The target is a lipocalin-like domain-containing protein from Marinoscillum.

Target sequence: MKPTSILIPFILLLISSCSQYDCCVLIDDERSLVGKWQVFEYGYSPGGGYIVEQVPDSPVQILEFKAGGVFSSNYTGLKDFNTYRVLVDSATDGYILSLAEVRTGRKSKETAEYSLVGEGDHLKLYYRYCIEGCHIGIKPLR

Starting binder sequence: GDDDYMIVIYEDKEDGTRYLVEFKDENDDFDAIDQNTGKELSELPEETKEKIKEYVRKVKEEDQ

Co-folded model of the target and the binder:
């Protein structure tokens, strides 16, 4: 028996406030990404260490995820992708963002795959083919 | 492998709706999502599923 009515005045406010905004971005399907995200940093390893650099706010670099797997971006290296999917890696139970450039009537099998990692209200997208690691950091544009 | 999922956009000529479709050459299964609504294959009308299935078959044959 789970009576939620006892704490409705306080818990409704706290639950609504705490579950999504204070701790982390929840990634559990493609709908978790829907919206616009600003790229604010990128990371890479030139050998001997991992370096993180800030992405300038002007011009703003955006990833946009729409319902139905529709993707767009002005970020260098991602500009040509127009579709996305969020997949579960059955070996690790981690989430994978899969981006593709797909044209009507023309099949494609090339994808760019990123491990999705939540950090507070930000996401890090680690490109899966960087042996020593590379990522871009994104945050909600709103 | 060399025969990973293939991805195509199918456009229904009657209403212009676009579907993101994924399939493998070696089997008849496919997955699809309506790009306007986000509805997945299990939520699509059976007529629509048959149109997509036929389109996938045609795409596979054109690759031969």

All structures and binding outcomes here are computed, not measured.

Should the binder mutation Leu20 to Arg go into the affinity-maturation round?

Result: Optional; predicted binding seems unaffected. On the binder's second strand, Leu20 rests against target Thr83. Arginine keeps that contact and adds a hydrogen bond, but brings its positive charge up against target Arg85, so the effects may cancel. The starting binder remains the working design, the reference until a variant beats it.

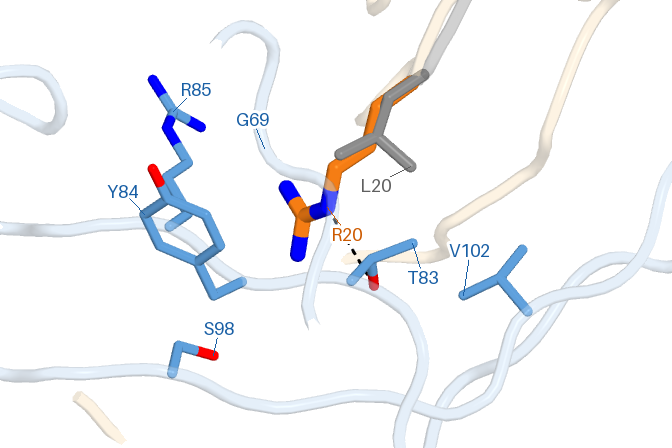
Leu20 to Arg, with the old side chain gray, the new one orange and target residues, including Thr83 and Arg85, blue. These views use one predicted model apiece and draw its polar contacts as dashes; the description keeps to bonds found in a majority of the models.

Is complex formation favoured or disfavoured by Ile7 to Val with Asp63 to Tyr?

Result: Disfavoured, the prediction suggests. In the working design, first-strand Ile7 touches target Val102, and loop residue Asp63 forms a salt bridge with target Lys107. The variant cannot be placed reliably; reduced hydrophobic contact, the loss of the charge pair or both could be responsible.

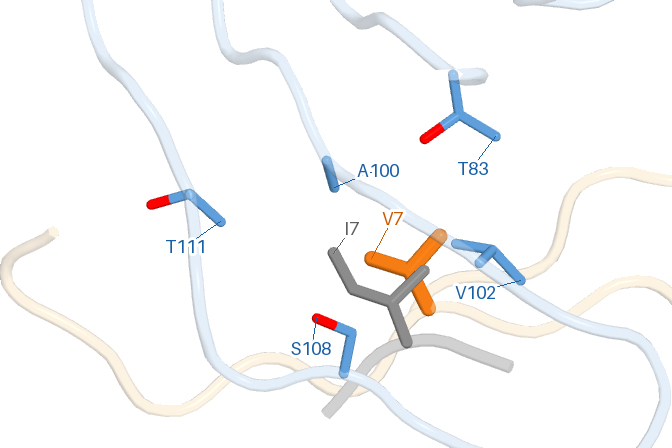
Ile7 to Val, with target Ala100, Val102 and Ser108.

Does the Tyr5 to Leu variant represent an improvement in binding?

Result: No; computed binding is neither better nor worse. This binder loop residue only grazes the target in either form. Binder Ile9 and Tyr55 lose their hydrogen bonds to target Gly105 at no evident cost.

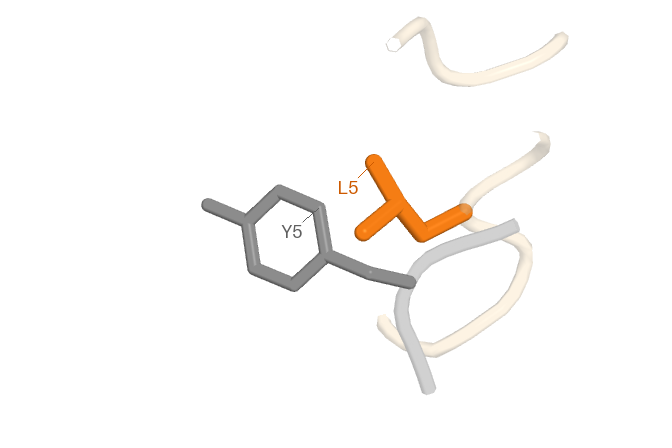
Tyr5 to Leu, with no target residue close enough to show.

Should Ile7 to Asp and Ile9 to Gln go forward together?

Result: No; they are predicted to undermine binding. Both first-strand isoleucines lie against target Val102, and the variant has no dependable docked structure. Polar side chains probably suit this hydrophobic spot poorly, though neither mutation is tested alone.

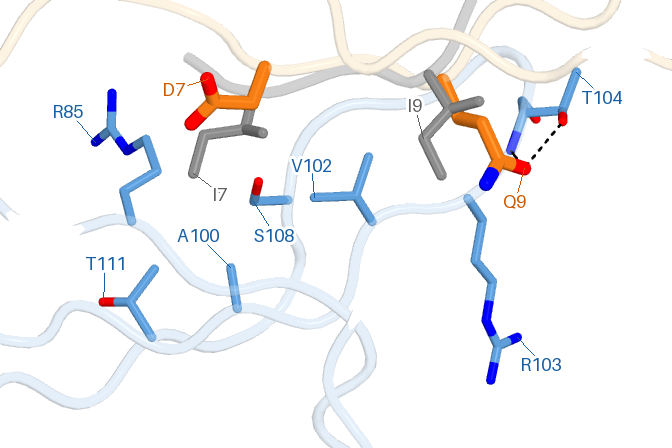
Ile7 to Asp and Ile9 to Gln, with target Val102, Thr104 and Ser108.

Does Ile7 to Leu favour or disfavour complex formation?

Result: It strongly favours it in the prediction, and this variant becomes the working design. Like isoleucine, leucine contacts target Val102 and makes a backbone hydrogen bond with target Ser108. Nearby, binder Ile9 switches its backbone bond from target Gly105 to Arg103 and also packs against that arginine. Leucine branches farther from the backbone, which may let the strand settle more comfortably.

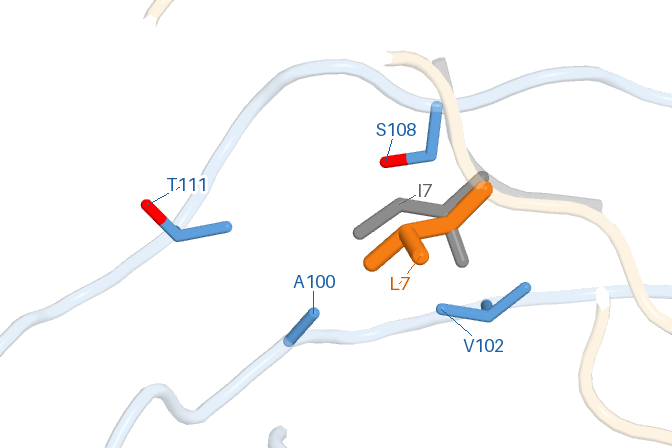
Ile7 to Leu, with target Ala100, Val102 and Ser108.

Is Arg18 to Asn with Ile33 to Glu an improvement?

Result: No, a large predicted regression. In the working design, second-strand Arg18 brushes target Thr104, and third-strand Ile33 covers target Gly68. No convincing complex emerges for the variant. A charge may be costly against glycine's exposed backbone, but losing the arginine could matter too.

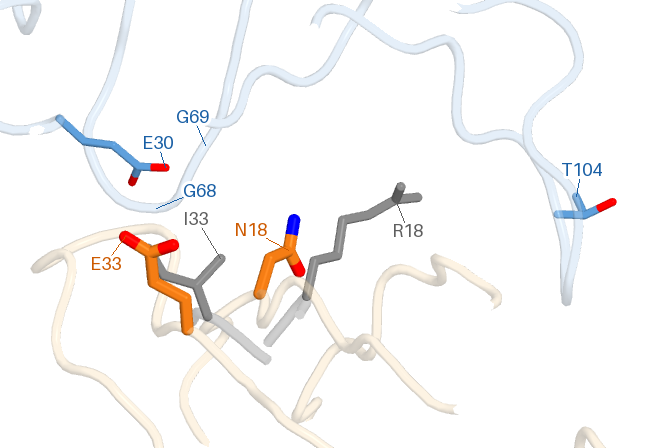
Arg18 to Asn and Ile33 to Glu, with target Gly68 and Thr104.

Do Asp4 to Ser and Leu7 to Phe belong in the affinity-maturation round?

Result: No; together they seem to weaken modelled binding. Binder loop position 4 goes from no steady contact to skimming target Lys109, while Phe7 retains leucine's contacts with target Val102 and Ser108. The ring may fit less well, but the contacts do not explain the decline.

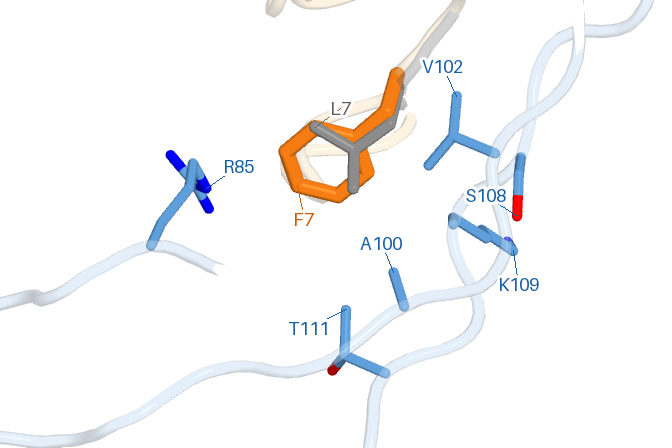
Leu7 to Phe, with target Ala100, Val102 and Ser108.

Is complex formation favoured or disfavoured by Met6 to Trp with Val8 to Ser?

Result: Favoured, as computed, and both first-strand mutations join the working design. Tryptophan spreads a broader surface along target Lys107, Ser108 and Lys109, the residues methionine touches. Serine trades valine's packing against target Lys107 for a hydrogen bond to the backbone of target Arg106. Either mutation, or both, could supply the gain.

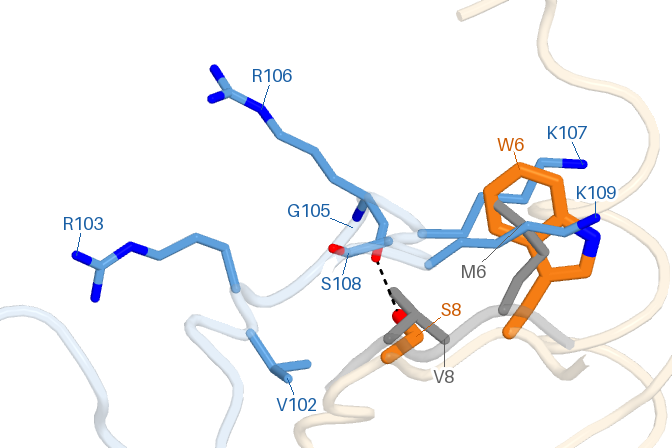
Met6 to Trp and Val8 to Ser, with target Arg106 through Lys109.

Does changing Leu7 to Ile improve on this working design?

Result: No, a predicted regression. Contacts with target Val102 and Ser108 persist, while binder Ile9 returns its backbone bond from target Arg103 to Gly105. Since the two side chains are isomers, the preference for leucine probably reflects shape.

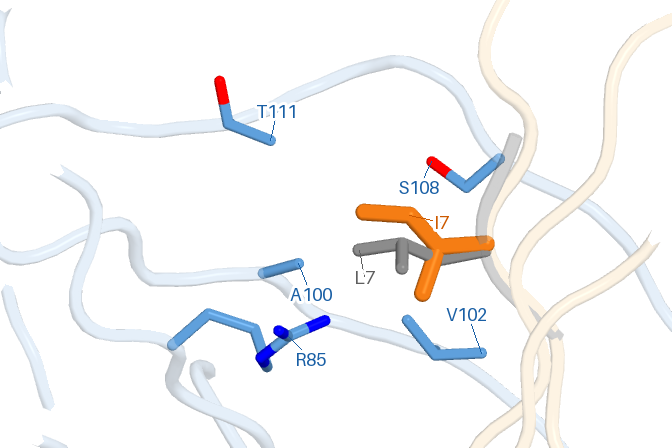
Leu7 to Ile, with target Ala100, Val102 and Ser108.

Should Trp6 to Tyr and Glu40 to Thr be carried forward?

Result: Optional; modelled binding seems unaffected, so the working design stands. Tyrosine loses contact with target Ser108 but still lies along target Lys107 and Lys109, suggesting that either aromatic ring serves. Binder loop position 40 makes no lasting contact in either form.

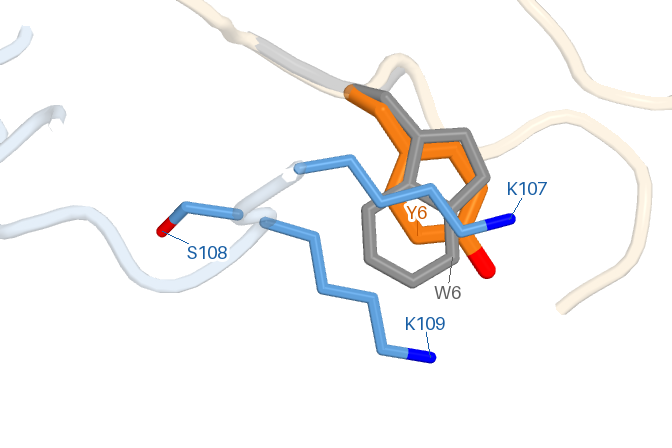
Trp6 to Tyr, with target Lys107, Ser108 and Lys109.

Is the complex favoured or disfavoured by Asp4 to Tyr with Lys60 to His?

Result: Neither; predicted formation is unaffected. Tyr4 gains packing against target Lys109, while helix position 60 only grazes target Lys107 before and after. Binder Asp25 loses a salt bridge to that same Lys107, possibly offsetting the new contact.

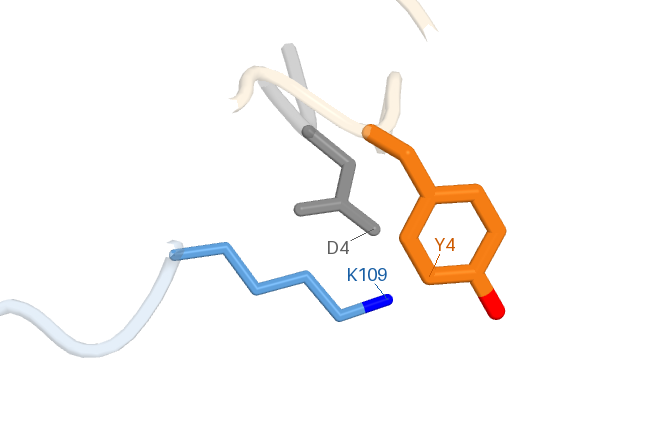
Asp4 to Tyr, with target Lys109.

Does the variant combining Glu40 to Lys and Tyr55 to Phe improve binding?

Result: No; binding is expected to be about the same. Position 40 stays uninvolved. On the binder's helix, phenylalanine still rests on target Gly105 but lacks the hydroxyl that bonds to its backbone. Binder Ile9 also shifts its backbone bond from target Arg103 to Gly105, so that switch alone is unlikely to explain leucine's advantage at position 7.

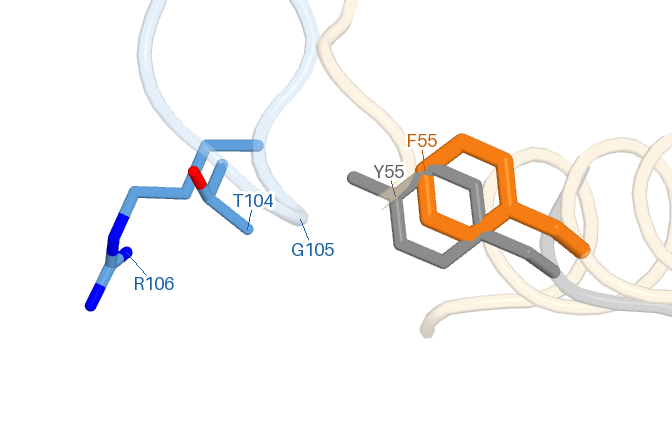
Tyr55 to Phe, with target Thr104, Gly105 and Arg106.

Should Phe30 to Met and Glu40 to Gln enter affinity maturation?

Result: Optional; computed binding appears unchanged. Neither binder loop position holds a steady target contact before or after, which probably explains the tolerance.

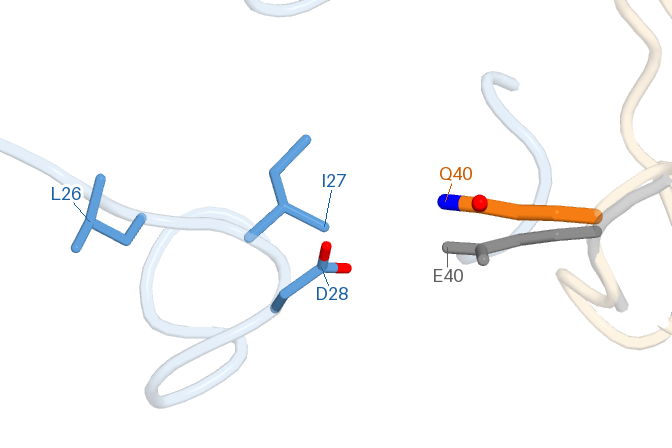
Glu40 to Gln, with target Leu26, Ile27 and Asp28.

Is complex formation favoured or disfavoured by Arg18 to Tyr with Asp34 to Ser?

Result: Strongly disfavoured in the prediction. The original strand residues make only glancing contact, Arg18 with target Thr104 and Asp34 with target Gly68, and the variant's placement is uncertain. Such light contacts do not explain the loss; these residues may instead support the binder's own sheet.

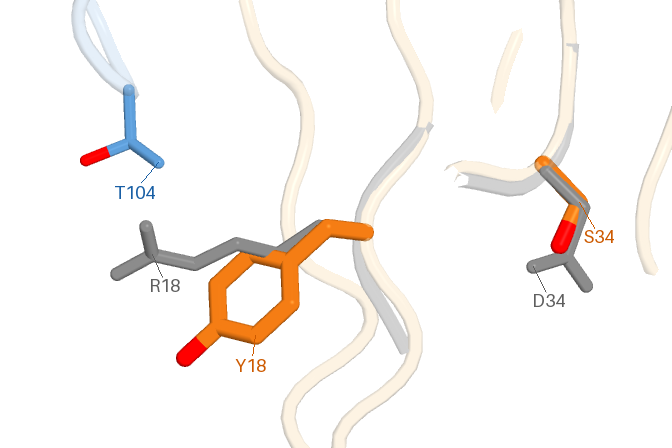
Arg18 to Tyr and Asp34 to Ser, laid onto the working design's pose, with target Thr104.

Does the Lys24 to Gly variant represent an improvement?

Result: No; predicted binding holds level. Neither residue engages the target from this loop. Neighbouring binder Asp25 loses its salt bridge with target Lys107, suggesting that this pairing is dispensable.

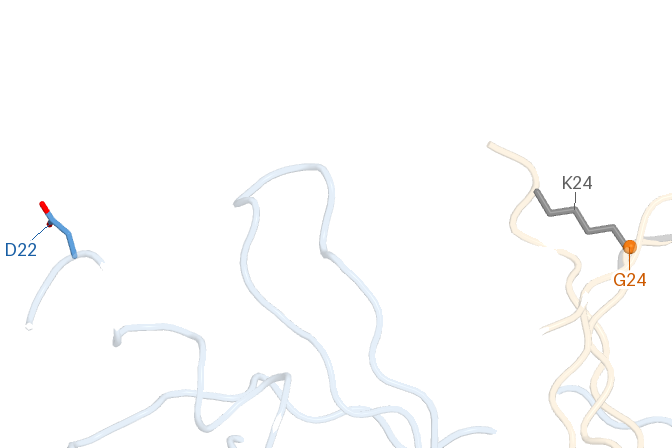
Lys24 to Gly, with target Asp22.

Should Ile33 to Val go into the affinity-maturation round?

Result: Optional; modelled binding seems unaffected, and the working design keeps isoleucine. Valine still covers target Gly68, so a slightly smaller hydrophobic side chain appears sufficient.

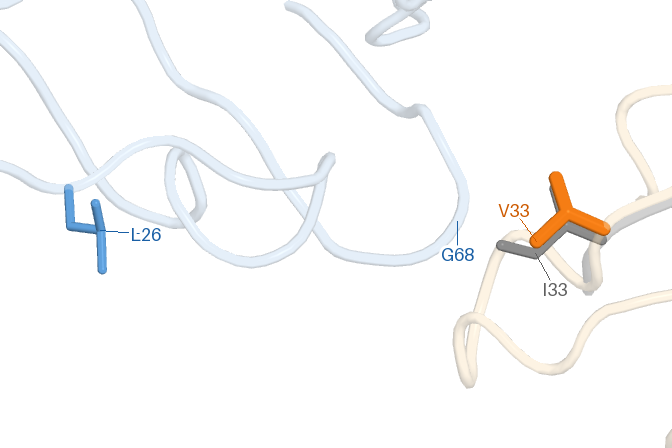
Ile33 to Val, with target Leu26 and Gly68.

Do Glu22 to Lys and Asp31 to Ser favour or disfavour complex formation?

Result: They are predicted to disfavour it. Second-strand Glu22 forms a salt bridge with target Arg85, whereas lysine puts a like charge beside it. Repulsion is a plausible cause, although third-strand position 31, without steady target contact in either form, could contribute indirectly.

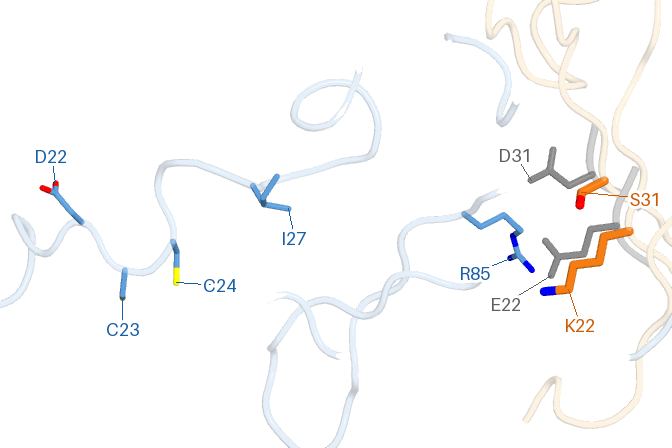
Glu22 to Lys and Asp31 to Ser, with target residues including Ile27 and Arg85.

The best design overall carries Met6 to Trp, Ile7 to Leu and Val8 to Ser. It is predicted to bind far better than the starting binder, with a confidently modelled interface.

Final sequence: GDDDYWLSIYEDKEDGTRYLVEFKDENDDFDAIDQNTGKELSELPEETKEKIKEYVRKVKEEDQ

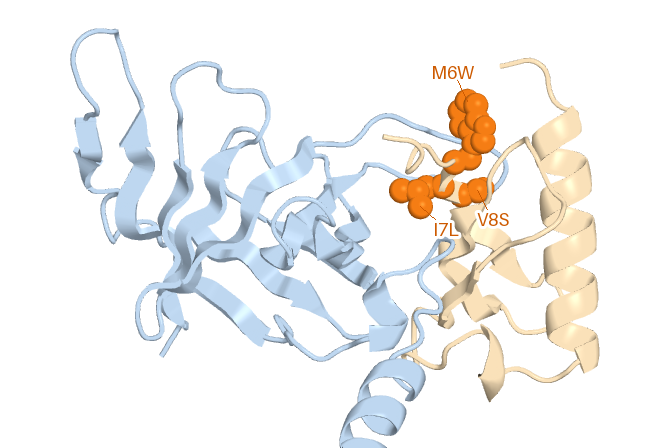
The final complex, with the target pale blue, the binder pale orange and side chains that differ from the start as orange spheres.

The predictions favour a binder whose first strand runs along the target loop from Val102 to Lys109, secured by backbone hydrogen bonds from positions 7 and 9. The clearest preference is leucine at binder position 7, which joins Ile9 against target Val102. An aromatic residue at position 6, beside the target's lysines, is favoured in combination with a small hydrogen-bonding serine at position 8.

Around that strand, the modelled binder is well served by an acidic residue at 22 facing target Arg85, isoleucine or valine at 33 over target Gly68, and an aromatic ring at 55 against target Gly105. The predictions argue against isoleucine at 7. On the evidence of paired mutations only, they also discourage valine or phenylalanine there, polar residues at 7 and 9, lysine at 22, glutamate at 33, tyrosine at 63, and replacing binder Arg18 or Asp34.